Q: What is the target?

A: StAR-related lipid transfer protein 6-like from an acorn worm (Enteropneusta), possibly just one domain of it. The site spans helices, strands and loops, mixing many acidic side chains with lysines and some hydrophobic surface.

Q: The target sequence is: MADYKAIAGETIRIVLNYVDDDEWTVHKTTKEGKVSYKKSREWDGYVYRIDTTMDCSPRTAQEIVFNKDKHLKWNKNQKEITILKTIEEGCEVRHSSSPSAMMGLISPRDFCNIFGTASFPEKDLIIVYYQTVQYETCPPRDKYVRAINYPSGTVIFPIEGEPDKCKAVVITQFDAKLRPKSLAEKFYPSVLLEYGMAMRKGAVTCA

The starting binder, a nanobody numbered sequentially along its chain, is: DVQLQASGGGSVQAGGSLRLSCVASQNIFKAISMGWYRQVPGSQRERVALIRTKATKIAGSVEGRFTISRDNAKNSIYLQMNNLKPEDSAVYYCRARLINDYWGQGTQVTVSS

How are its mutations judged?

A: Each candidate is compared with the baseline, the best design so far. All structures and outcomes come from computer prediction, with nothing measured.

Q: The binder's CDR3 Asp101 only grazes target Lys34. Does Asp101 to Glu gain or lose affinity?

A: It is predicted to lose affinity. No reliable pose emerges, so contacts cannot explain why the longer acid does worse.

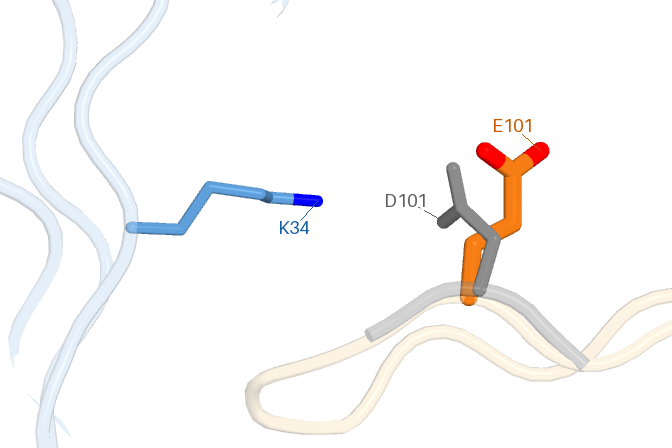
Asp101 to Glu, overlaid on the baseline pose near target Lys34, with the old side chain gray, the new one orange and target residues blue. Here and below, any dashes link polar atoms that lie close in one sampled model; the text counts only contacts that most of the models share.

Q: Binder Thr53, in CDR2, rests against target Asp124, while CDR3 Leu98 brushes target Asp51 and Lys167. Do Thr53 to His and Leu98 to Asp together give better affinity?

A: Yes, far better predicted affinity, and this becomes the baseline. His53 still meets target Asp124, Asp98 forms a salt bridge with target Lys167, and binder Ile99 settles against target Asp51 and Thr52. The charge pairing plausibly helps, but this candidate cannot separate the mutations.

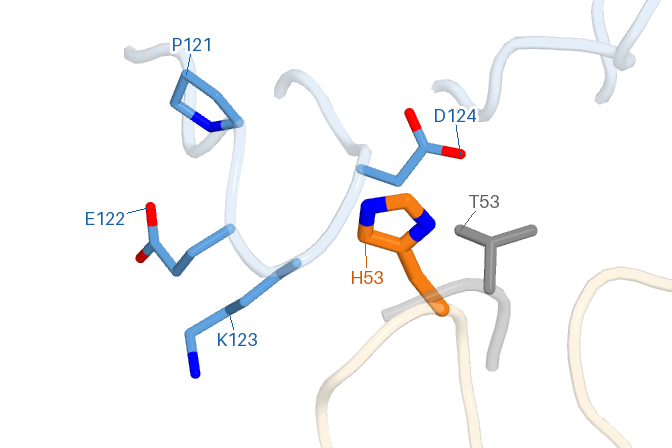
Thr53 to His beside target Glu122, Lys123 and Asp124.

Q: Binder Asn100, in CDR3, hardly reaches target Thr29. Does Asn100 to Pro strengthen the hold?

A: Yes, modelled binding strengthens, and the mutation is carried forward. Pro100 is just as peripheral, but target Lys34 gains a backbone hydrogen bond with binder Asp98 and a salt bridge with binder Asp101. Proline restricts the backbone and may steady the loop in a useful shape.

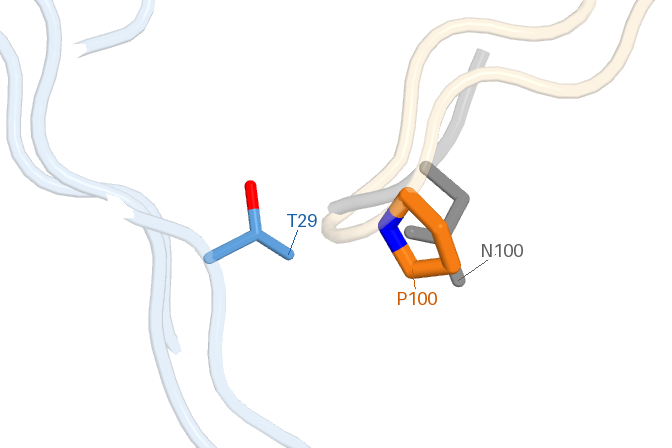
Asn100 to Pro near target Thr29.

Q: Binder Ile32, in CDR1, lies against target Phe157 and Lys167. Does Ile32 to Phe leave affinity intact?

A: No, predicted affinity drops. The ring reaches target Val19, Phe157 and Val169, but leaves Lys167, which also loses its hydrogen bond to the backbone of binder Lys30. The extra bulk may displace CDR1.

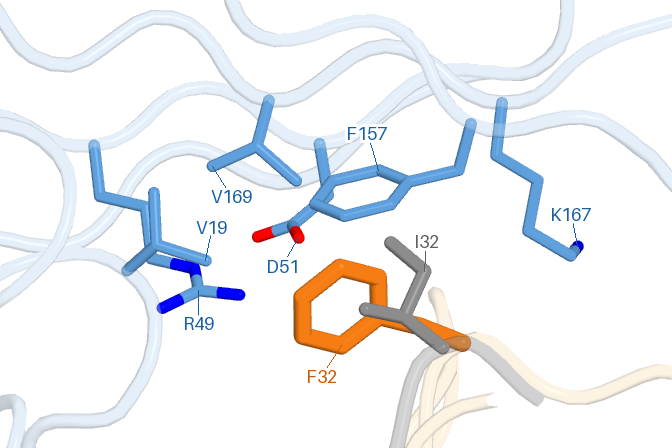
Ile32 to Phe among target Val19, Phe157, Lys167 and Val169.

Q: Binder Arg97, in CDR3, bridges to target Asp22 and hydrogen-bonds to the backbone of target Val19 and Asp21, close to target Arg49. Is Arg97 to His a gain or a loss?

A: A predicted gain, making this the baseline. His97 has no persistent target contact, while binder Arg47 now rests against target Asp22. Relieving repulsion from target Arg49 probably outweighs the lost bonds, especially as binder Arg95 also pairs with that aspartate.

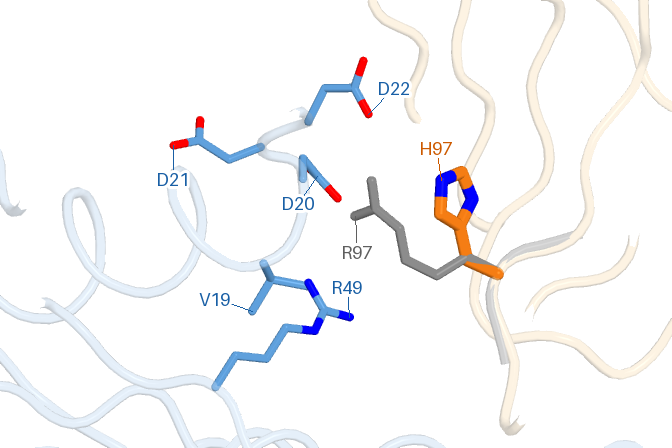
Arg97 to His near target Val19, Asp21, Asp22 and Arg49.

Q: In CDR2, binder Arg52 pairs with target Asp20 and leans on Phe157, while binder His53 touches target Lys123 and Asp124. Do Arg52 to Ser and His53 to Ser improve affinity?

A: No, computed affinity is far poorer, with no dependable pose. Serines are probably too short to supply those contacts, though neither mutation can be blamed alone.

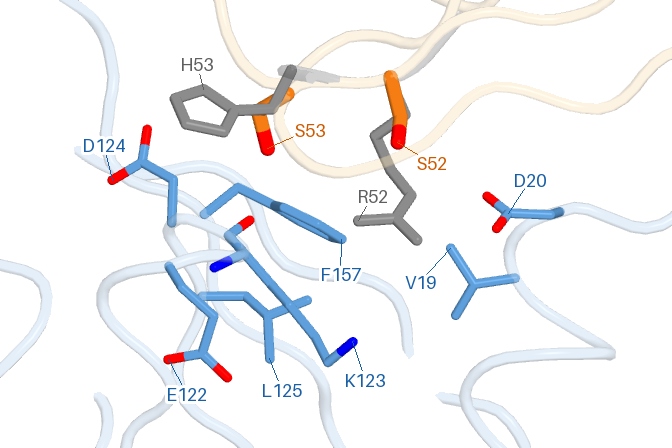
Arg52 to Ser and His53 to Ser, overlaid on the baseline pose near target Asp20, Lys123, Asp124 and Phe157.

Q: Binder Leu50, also in CDR2, sits against target Asp20. Does Leu50 to Lys tighten binding?

A: No, predicted binding gets much weaker, even though Lys50 makes a salt bridge with target Asp20 and a hydrogen bond to its backbone. Binder Arg52 and Lys57 already attend that aspartate, so another positive charge may crowd them and be costly to strip of water.

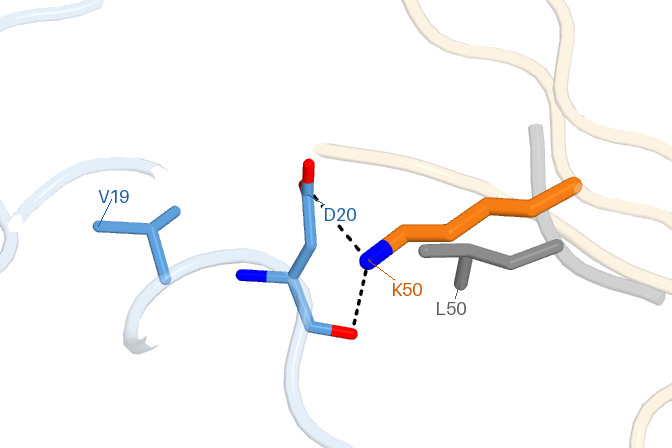
Leu50 to Lys beside target Val19 and Asp20.

Q: Binder Asp98 pairs with target Lys167, and its backbone bonds to target Lys34. Does affinity survive Asp98 to Gly?

A: No, modelled affinity drops. The backbone bond remains but the salt bridge goes, suggesting that the acidic side chain matters. Glycine may also loosen the loop.

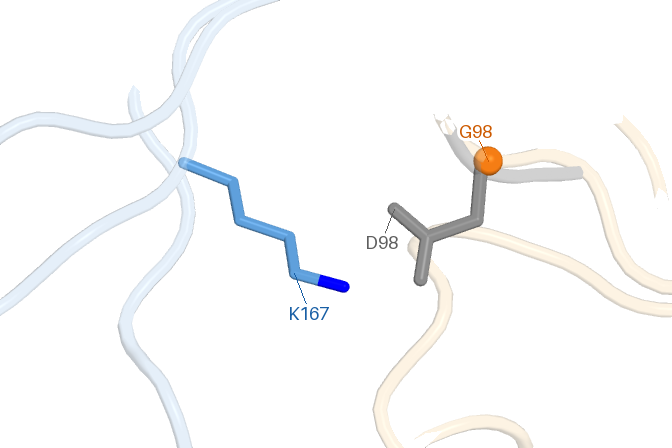
Asp98 to Gly near target Lys167.

Q: Binder Ile99, in CDR3, lies across target Gly33, Lys34, Asp51 and Thr52. Does Ile99 to His gain or lose affinity?

A: Neither, as predicted, so the baseline stays. His99 covers the same patch and adds hydrogen bonds to target Lys31 and Thr53, while binder Lys30 loses its backbone bond to target Lys167. The gains and losses may cancel.

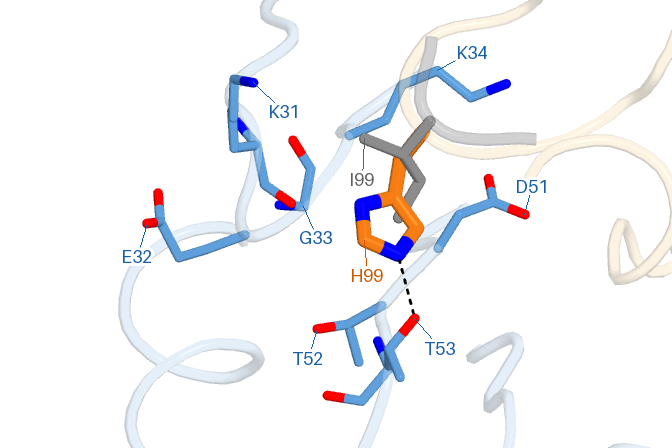
Ile99 to His among target Lys31, Gly33, Lys34, Asp51, Thr52 and Thr53.

Q: Binder Asp101 now has a salt bridge with target Lys34. Does Asp101 to Ser give better affinity?

A: No, far poorer predicted affinity. Serine scarcely reaches the lysine and cannot balance its charge. Since glutamate also fared worse, albeit in the starting design, both charge and length may matter here.

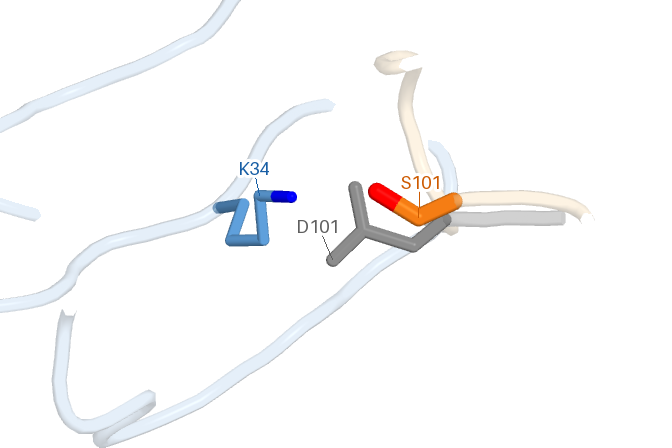
Asp101 to Ser near target Lys34.

Q: Binder Lys30, in CDR1, touches target Ile159 and pairs with Glu162, while binder Arg52 pairs with target Asp20. Do Lys30 to Gln and Arg52 to Tyr strengthen the hold?

A: No, computed binding weakens greatly. Gln30 hydrogen-bonds to the backbone of target Glu160, and Tyr52 bonds to target Asp20 while touching Val19 and Phe157. Neutral contacts seem a poor substitute for the salt bridges, though each mutation's share is unknown.

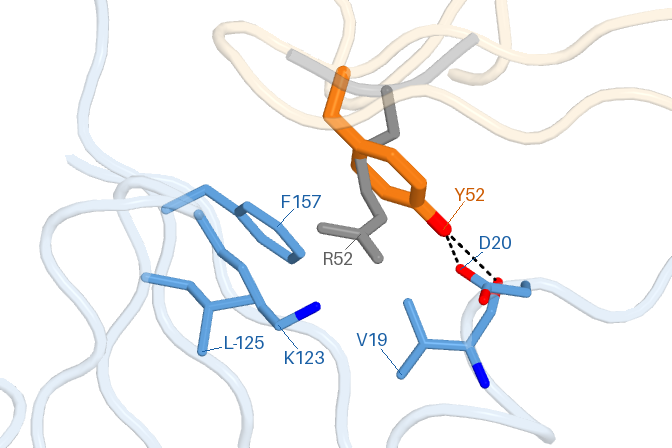
Arg52 to Tyr among target Val19, Asp20 and Phe157.

Q: Binder Arg52 and Asp101 pair with target Asp20 and Lys34, respectively. Do Arg52 to His and Asp101 to Tyr preserve affinity?

A: No, predicted affinity falls sharply, and the binder's placement is uncertain. Losing charge pairing in both CDR2 and CDR3 is a plausible cause, but the effects cannot be separated.

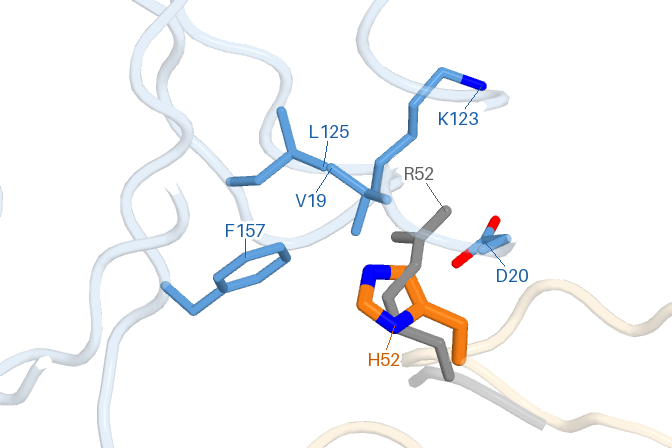
Arg52 to His, overlaid on the baseline pose near target Val19, Asp20 and Phe157.

Q: Binder Ile99 covers the target patch around Lys34 and Asp51. Is Ile99 to Glu a gain or a loss?

A: A large predicted loss. Glu99 forms a salt bridge with target Lys34 but abandons Gly33, Asp51 and Thr52, and binder Asp98 loses its backbone bond. Given that histidine is tolerated, the trouble is probably negative charge near target Asp51, rather than polarity itself.

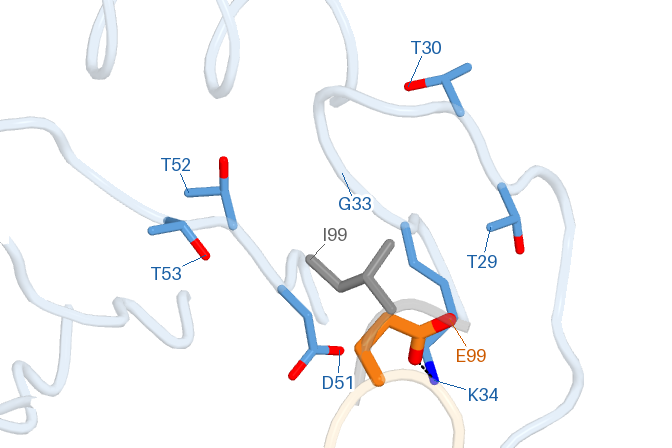
Ile99 to Glu near target Gly33, Lys34, Asp51 and Thr52.

Q: Binder Ile32 touches target Phe157 and Lys167, and binder His53 touches target Lys123 and Asp124. Do Ile32 to Tyr and His53 to Asn improve affinity?

A: No, modelled affinity is far poorer. Tyr32 keeps isoleucine's partners, reaches target Val169 and bonds to the backbone of target Val19. Asn53 bonds to the backbone of target Asp124 but leaves Lys123. The phenylalanine result makes ring bulk a suspect, although Asn53 may contribute.

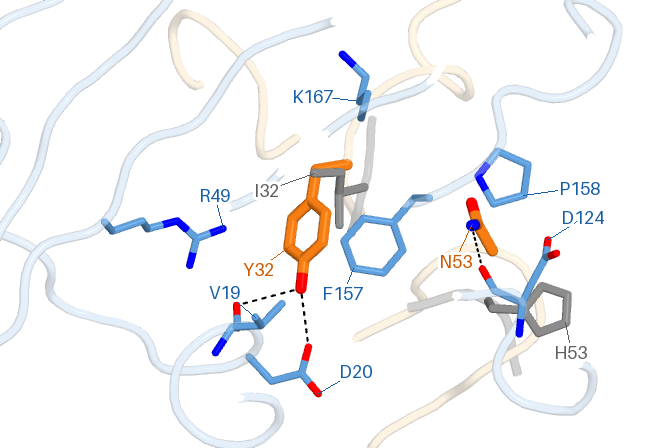
Ile32 to Tyr and His53 to Asn near target Val19, Asp124, Phe157 and Lys167.

Q: Binder Asp98 engages target Lys167 and Lys34. Does Asp98 to Tyr strengthen binding?

A: No, binding is expected to be much weaker. Only its backbone bond to target Lys34 persists, and binder Ile32 slips off target Phe157. Besides removing the salt bridge, the large ring may disturb neighboring contacts.

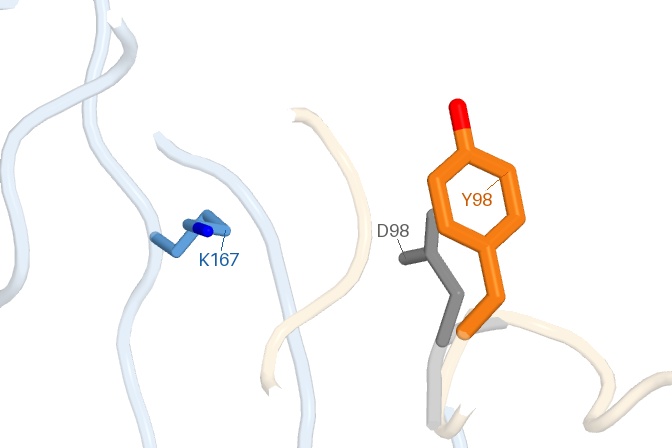
Asp98 to Tyr near target Lys167.

Q: With binder Asp98 holding those lysines and Pro100 skimming target Thr29, does combining Asp98 to Tyr with Pro100 to Asn keep affinity intact?

A: No, predicted affinity drops steeply, and no trustworthy pose results. Tyr98 alone already causes a large predicted loss, so the cost of removing proline is unclear.

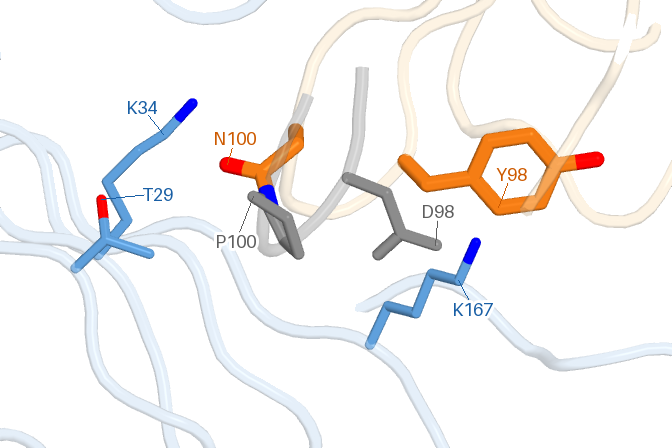
Asp98 to Tyr and Pro100 to Asn, overlaid on the baseline pose near target Thr29, Lys34 and Lys167.

Q: Starting again from binder Asp98, paired with target Lys167, does Asp98 to Ala gain or lose affinity?

A: It loses affinity in the prediction. The backbone bond survives, but the salt bridge disappears and binder Ile99 comes off target Lys34. Alanine is less flexible than glycine yet also suffers, pointing to the missing charge as the shared cause.

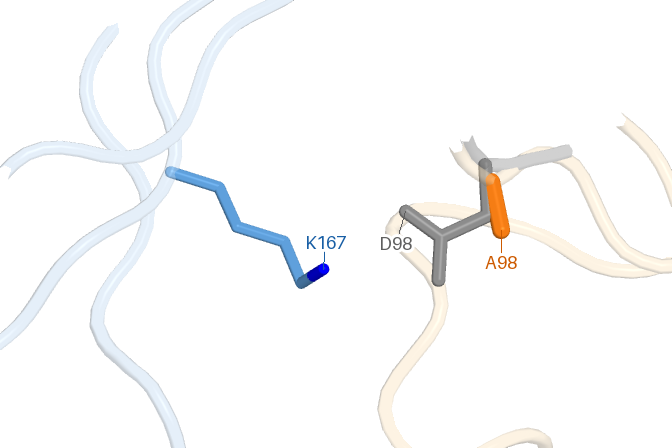
Asp98 to Ala near target Lys167.

Q: Which design comes out best overall?

A: The one carrying Thr53 to His, Arg97 to His, Leu98 to Asp and Asn100 to Pro. It has a confidently modelled interface and is predicted to bind far better than the start.

Its sequence is: DVQLQASGGGSVQAGGSLRLSCVASQNIFKAISMGWYRQVPGSQRERVALIRHKATKIAGSVEGRFTISRDNAKNSIYLQMNNLKPEDSAVYYCRAHDIPDYWGQGTQVTVSS

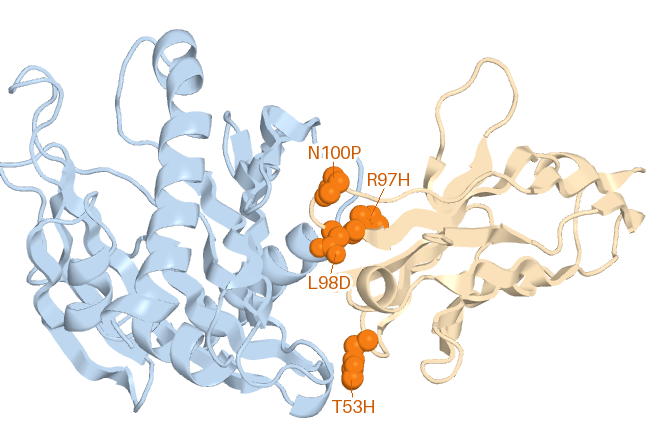
The final complex, with the target pale blue, the binder pale orange and side chains that differ from the start as orange spheres.

Q: What does this target want from a binder?

A: The predictions favor well-placed complementary charges. The clearest cases are binder Asp98 and Asp101, short acids facing target Lys167 and Lys34. Binder Arg52 and Lys30 pair with target Asp20 and Glu162, and binder His53 meets target Lys123 and Asp124, though these positions only changed alongside others. Binder Tyr37, Arg47 and Arg95 surround target Asp22, but are untested.

Among the charges, the predictions favor aliphatic binder residues at Ile32 and Leu50, isoleucine or histidine at 99, and proline at 100, probably to shape CDR3. They disfavor aromatic rings at binder positions 32 and 98, lysine at 50, glutamate at 99, and arginine at 97 beside target Arg49. An added salt bridge can accompany weaker predicted binding, so each charge has to suit its neighbors as well as its partner.